The target, a phosphoribulokinase/uridine kinase domain-containing protein from Actinomycetota, was modelled with this sequence: MSVGDDMVRDVLSRAPGHPLRVAVDGVTASGKSTCARWLVDAVAAHGRPSIHVTMDGFHHRRAHRYRQGRASALGYYQDAYDFDALRAYVLIPLGPNGSREIRRRVIDLATDEPVDDPLESVPADAIVVVDGTFLHRTPLPDYWDYTVFVDTPMDVARARGIARDADALGGDEAAGTAFDQRYHAACRIYLDEVDPRLRATRVLPGIDSLLSME

The starting design was a 91-residue minibinder: VRLFNRNPARAGRSGPLSHDAIDPFEYYAEELFAEHPDLGDPDSEAGRAFRAQMSPAEQAVYDFVATGEFDPDSPESRRRLVELLEEVRRQ

Predicted complex (target, then binder):
Amino acid sequence: MSVGDDMVRDVLSRAPGHPLRVAVDGVTASGKSTCARWLVDAVAAHGRPSIHVTMDGFHHRRAHRYRQGRASALGYYQDAYDFDALRAYVLIPLGPNGSREIRRRVIDLATDEPVDDPLESVPADAIVVVDGTFLHRTPLPDYWDYTVFVDTPMDVARARGIARDADALGGDEAAGTAFDQRYHAACRIYLDEVDPRLRATRVLPGIDSLLSME
Amino acid sequence: VRLFNRNPARAGRSGPLSHDAIDPFEYYAEELFAEHPDLGDPDSEAGRAFRAQMSPAEQAVYDFVATGEFDPDSPESRRRLVELLEEVRRQ
Repeated sequence: MSVGDDMVRDVLSRAPGHPLRVAVDGVTASGKSTCARWLVDAVAAHGRPSIHVTMDGFHHRRAHRYRQGRASALGYYQDAYDFDALRAYVLIPLGPNGSREIRRRVIDLATDEPVDDPLESVPADAIVVVDGTFLHRTPLPDYWDYTVFVDTPMDVARARGIARDADALGGDEAAGTAFDQRYHAACRIYLDEVDPRLRATRVLPGIDSLLSME
Repeated sequence: VRLFNRNPARAGRSGPLSHDAIDPFEYYAEELFAEHPDLGDPDSEAGRAFRAQMSPAEQAVYDFVATGEFDPDSPESRRRLVELLEEVRRQ
């Protein structure tokens, strides 16, 4: 049985009486979105309703998230994500006695435009997977039913992020600088302050481990 | 020094831009032109030579950001930059 198959079985065994709220956490460019999509697809293949939500849609607006400076690692850590909106539109509605009416996003990150998508009904037996960074920060742990930390080494994540973004970031060197000064510096603050490896329900030693035999 | 240091192995790839691609690009371009003001001036000899090295899609991005038409606080301006950058990526 692969590590991924074991995780899917574990997730499917959870029956809290409401939709299962799953966090897929990891440093920037760790492969957390790939892991989340893989999990959603695997759950769907077992006949269980599944939904993928990304924290990209739960950023604060530009004026707020850059209030400590555009290059600030601490500003990214403290000000990037709107955890209140995530709680209000996803986590609380999916929790005990919740409405099961959600919004998957409140902002278009690229344009910085607030969005007013209609509420979407979620089946009572659904598994909803949210991927993002910082998902073990207070108060979010009180809301997750199951959490995964994708523990990709920082240098591997950096290389992956550069390969993904270099065309738009002025090349490999410029992309590397952005990761070092802002994204991964913020992730180091997170790892030191929260230590999500000790808090997650499951720690994956990288997305390649999903297919590894145990 | 380049505005677009594209990896040839990734040239011609399609699909949407990565998350957060606008803000890192904006930051990189701002620093580049702060260090090399002549490259950001399309009317200078250096700016014309810099622009001439770019593909037509890349030139459209350069023109938009170098002429001051890009407004980082305008959703419409940011939408336009996304479109232009996606075109660069598709080549």

The site spanned helices and loops of the target, including a largely basic stretch from Arg62 to Arg70, a loop from Leu109 to Glu113, and a mixed surface between Ile162 and Tyr183. All structures and binding outcomes here are predictions, with no experimental measurements behind them. Each round tested a mutation on the current lead, the best design up to that point. The starting design could not be placed reliably on the target.

Round 1 tested R6I in a binder loop, where Arg6 had no assignable contacts. Following this mutation, the binder was predicted to bind more weakly, and the starting design remained the current lead. The variant's placement was also uncertain, so no contact could explain the decline.

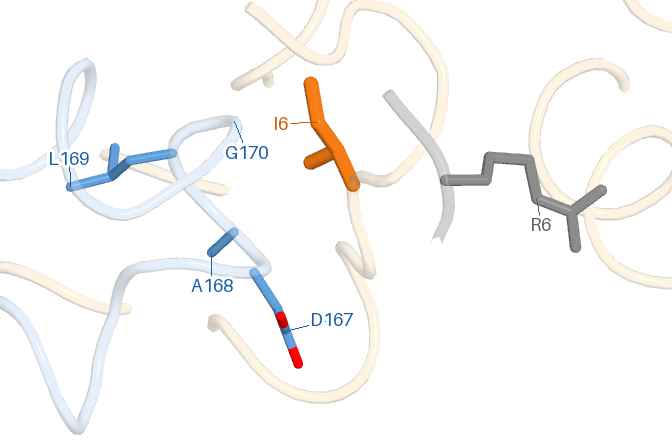
R6I near target Asp167 to Gly170, with the old binder laid onto the new pose, the old side chain gray, the new one orange and target residues blue. The close-ups each come from a single predicted structure, whose polar contacts are dashed; some don't hold up in repeat predictions, and the text doesn't count them.

Round 2 introduced P24E in binder helix 1, where Pro24 likewise had no defined partner. The modelled variant looked like a far better binder and became the current lead. It now settled on the target, with Glu24 resting against target Tyr183 and hydrogen bonding to it. This contact may have anchored the helix, and removing proline may also have helped its backbone geometry.

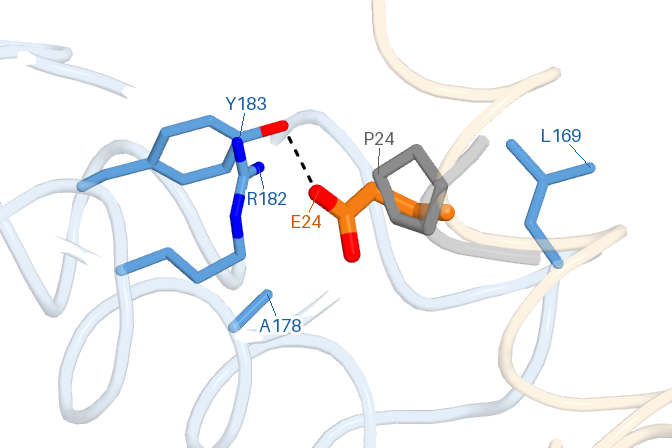
P24E with target Leu169, Ala178, Arg182 and Tyr183.

In round 3, Y28F removed the hydroxyl of binder Tyr28, which lay against target Gly170 and Ala174. There was reason to expect about the same binding, and Tyr28 stayed. Phe28 still met Gly170 but no longer Ala174, suggesting that the hydroxyl and the latter contact contributed little.

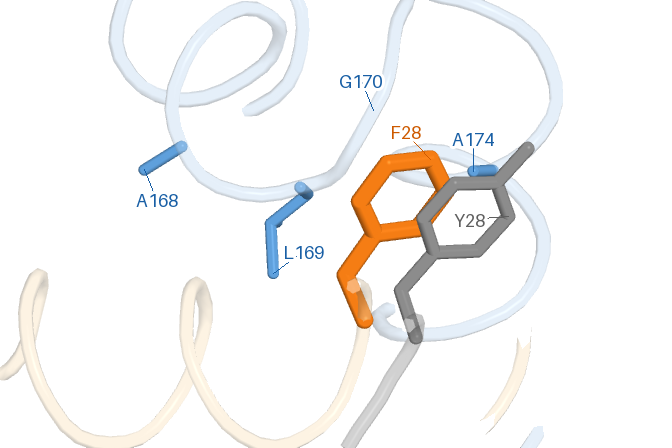
Y28F with target Ala168, Leu169, Gly170 and Ala174.

Round 4 applied E26F to binder Glu26, a helix 1 residue that formed salt bridges with target Arg62 and Arg70. Were the binder to take on this mutation, the predicted result would be a large loss of binding, so it was dropped. The variant had no dependable placement, probably because a neutral ring could not replace the charge pairing with the arginines.

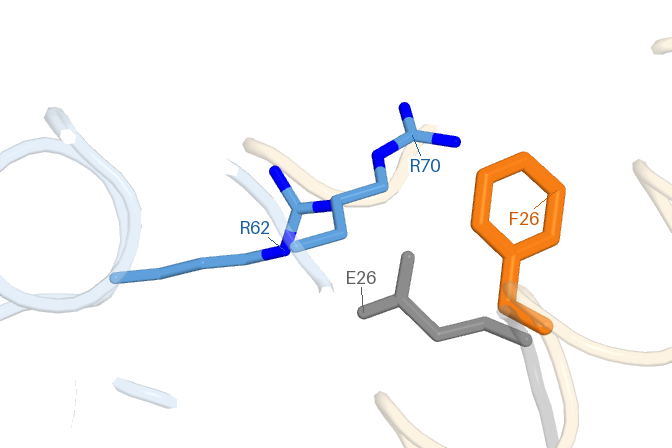
E26F with target Arg62 and Arg70.

Round 5 tested A21I at binder Ala21, which had no persistent target contact. Following the mutation, computed binding was about as strong as before, and Ala21 was retained. Ile21 reached target Asp165, Ala168 and Leu169, and binder Arg6 and Asn7 engaged target Asp167, while binder Ile22 left target Ala110. The gains and the loss may have offset each other.

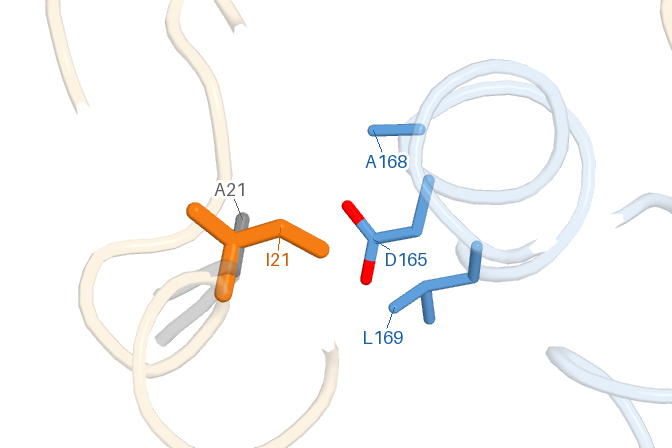
A21I with target Asp165, Ala168 and Leu169.

In round 6, Y27M replaced binder Tyr27, which leaned on target Arg70. In the prediction, the variant looked like a worse binder than the current lead, and it was set aside. Met27 still touched Arg70. Binder Glu30 gained a salt bridge to that arginine and binder Arg6 met target Asp167, but binder Arg78 lost contact with target Asp112. An aromatic ring may suit arginine's flat, charged group better than a flexible thioether does.

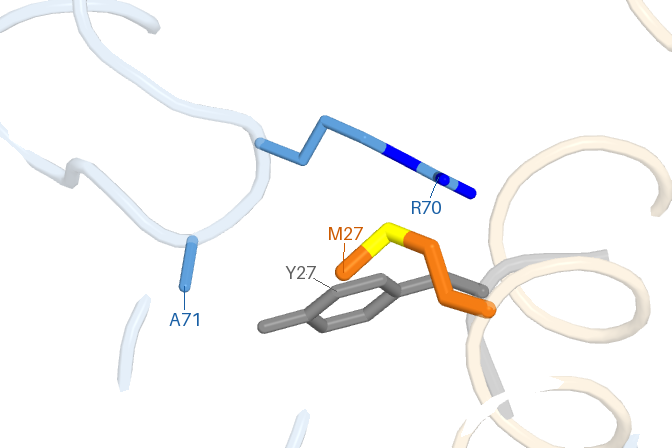
Y27M with target Arg70 and Ala71.

Round 7 tested E26K, reversing the charge of the binder glutamate paired with target Arg62 and Arg70. There was reason to expect much weaker binding, and Glu26 stayed. No reliable bound arrangement emerged. Lysine presumably removed the attraction to the arginines and may have added repulsion.

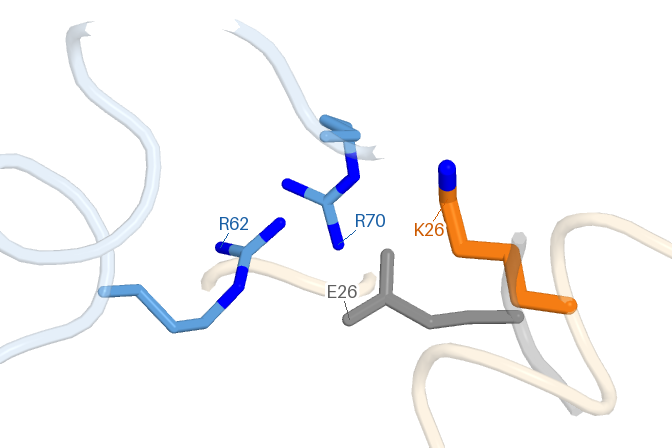
E26K with target Arg62 and Arg70.

Round 8 introduced R10M in a binder loop, where Arg10 contacted target Ala163 and formed a salt bridge with target Asp172. Were the binder to adopt it, predicted binding would hardly change, and the current lead stood. Met10 lay against target Asp167 instead, and binder Arg78 lost target Asp112. The salt bridge therefore seemed dispensable, or replaceable by the new packing.

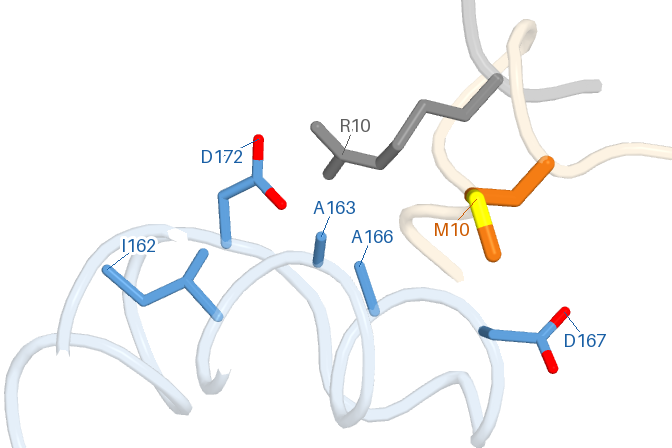
R10M with target Ala163, Asp167 and Asp172.

In round 9, E26G removed the binder side chain that bridged target Arg62 and Arg70. Following this mutation, the binder was predicted to bind far more weakly, and it was not kept. Its position on the target again became uncertain. Since glycine adds neither bulk nor positive charge, loss of the carboxylate was the likeliest cause shared with E26F and E26K.

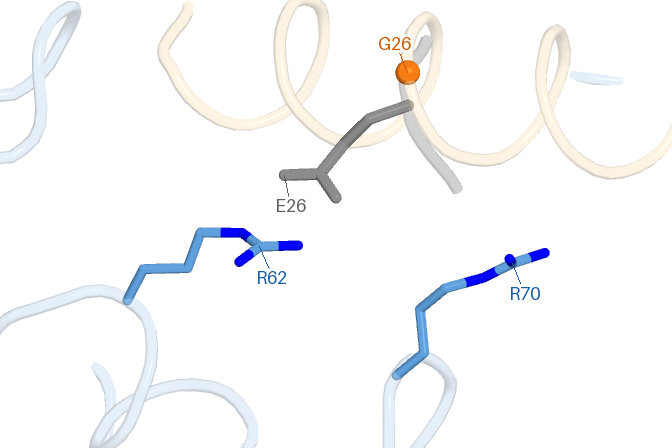
E26G with target Arg62 and Arg70.

Round 10 tested R79K in binder helix 4, where Arg79 rested on target Thr111. The modelled variant looked neither better nor worse than the current lead, so Arg79 remained. Lys79 preserved the contact, although binder Arg78 lost target Asp112. Either long, basic side chain apparently served here.

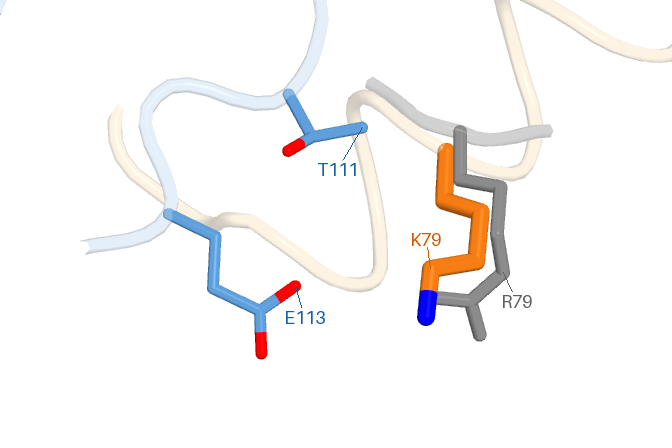
R79K with target Thr111 and Glu113.

Round 11 applied H19G to binder His19, a helix 1 residue hydrogen bonded to target Asp56. There was reason to expect stronger binding, and P24E+H19G became the current lead. Gly19 only grazed target Leu109 and Ala110, and binder Ser18 lost its hydrogen bond to target Asp165. These contacts did not explain the gain, though a smaller, more flexible residue may have let the helix seat more easily.

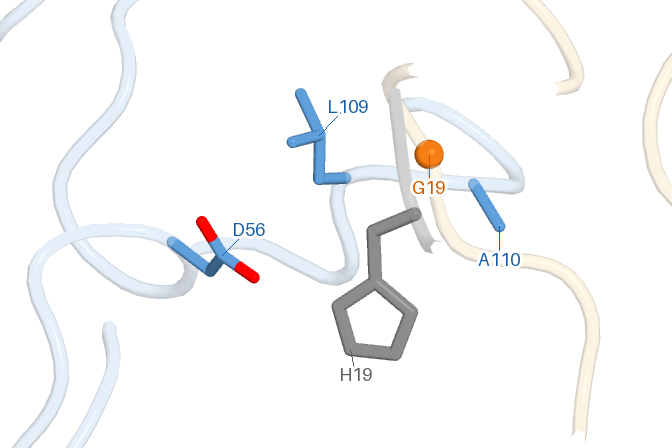
H19G with target Asp56, Leu109 and Ala110.

In round 12, R13E reversed the charge of binder Arg13, a loop residue that just brushed target Ala163. Were the binder to carry it, essentially no change in binding would be expected, and it was not adopted. Glu13 found no lasting partner, consistent with a position at the margin of the interface.

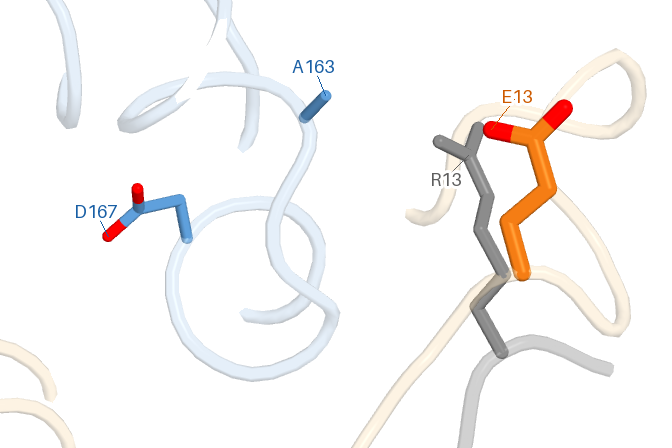
R13E with target Ala163 and Asp167.

Round 13 tested V82I in binder helix 4, where Val82 scarcely reached target Ala110. Following the mutation, computed binding was stronger, and P24E+H19G+V82I became the current lead. Ile82 packed against Ala110, suggesting that its extra carbon closed a small nonpolar gap. The gain came even though binder Asp73 now lay near the similarly charged target Asp112.

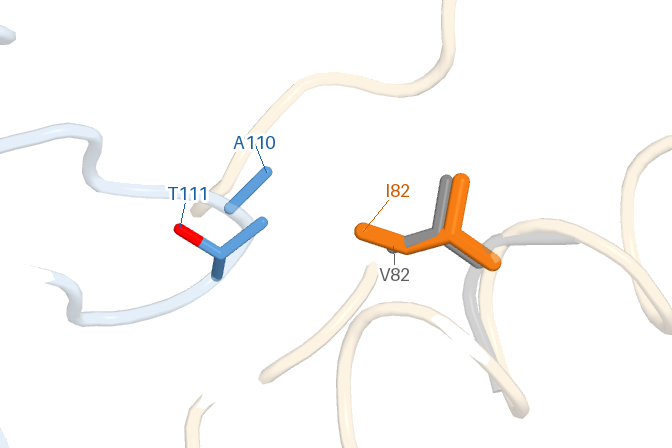
V82I with target Ala110 and Thr111.

Round 14 introduced E26W at binder Glu26, still paired with target Arg62 and Arg70. The variant looked like a worse binder in the prediction and was rejected. Trp26 made only glancing contact with Arg62, and binder Glu24 lost a salt bridge to target Arg182. Binder Asn5 gained a backbone hydrogen bond with target Leu169, and binder Asp20 traded its proximity to target Asp56 for contact with target Tyr183. The missing carboxylate was again the likely cause. The new contacts or the improved background may have made the loss milder than with earlier replacements here.

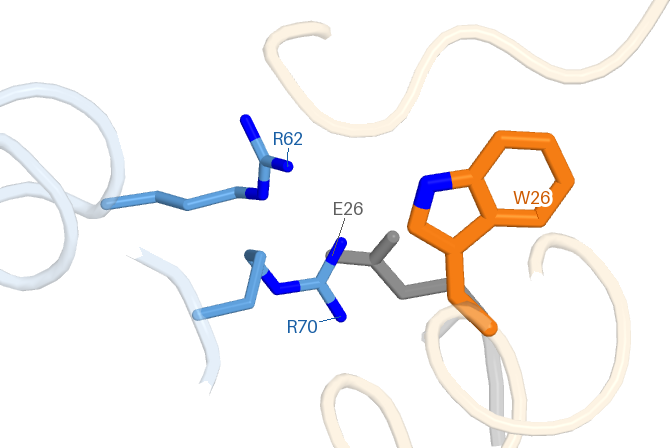
E26W with target Arg62 and Arg70.

In round 15, I22W enlarged binder Ile22, which sat against target Ala110. There was reason to expect far weaker binding, and Ile22 was retained. Trp22 still contacted Ala110, binder Asn7 and Ser18 gained hydrogen bonds to target Asp172 and Asp165, respectively, and some close approaches between like charges disappeared. The contacts thus did not account for the loss, although the bulky indole may have disturbed the overall fit.

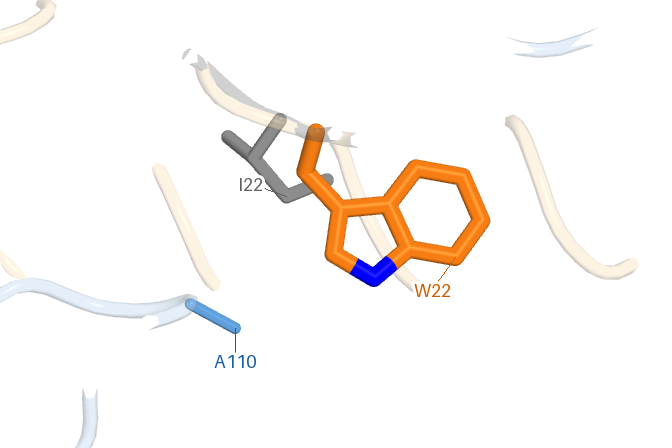
I22W with target Ala110.

The best design overall was P24E+H19G+V82I, which had a confidently modelled interface and was predicted to bind far better than the start. Its sequence was: VRLFNRNPARAGRSGPLSGDAIDEFEYYAEELFAEHPDLGDPDSEAGRAFRAQMSPAEQAVYDFVATGEFDPDSPESRRRLIELLEEVRRQ

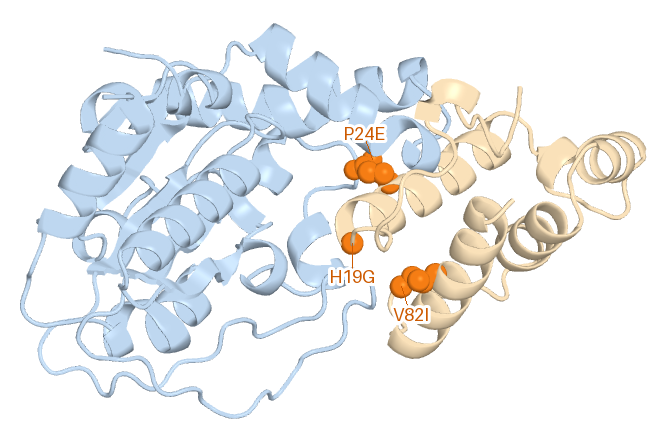
The whole final complex, with the target pale blue, the binder pale orange and the side chains that differ from the start as orange spheres.

Taken together, the predictions favored a binder whose helix 1 presents acidic side chains to the target's arginines and tyrosines. The clearest cases were binder Glu26, paired with target Arg62 and Arg70, and binder Glu24, which in the final model engaged target Tyr183, Arg182 and Leu169. Binder Asp23 met target Arg65, Tyr66 and Arg70, but its contribution was never tested. Around this polar core, the preferred binder residues were an aromatic Tyr27 against target Arg70, a minimal Gly19, and the medium-sized, branched Ile22 and Ile82 against target Ala110. Binder positions 10, 13, 21, 28 and 79 tolerated the substitutions tried.

The predictions argued against removing the negative charge at binder position 26, exchanging the ring at 27 for methionine, placing tryptophan at 22 and, on less certain structural grounds, placing isoleucine at 6. They appeared to favor matched charge and suitable side-chain size over the mere addition of contacts.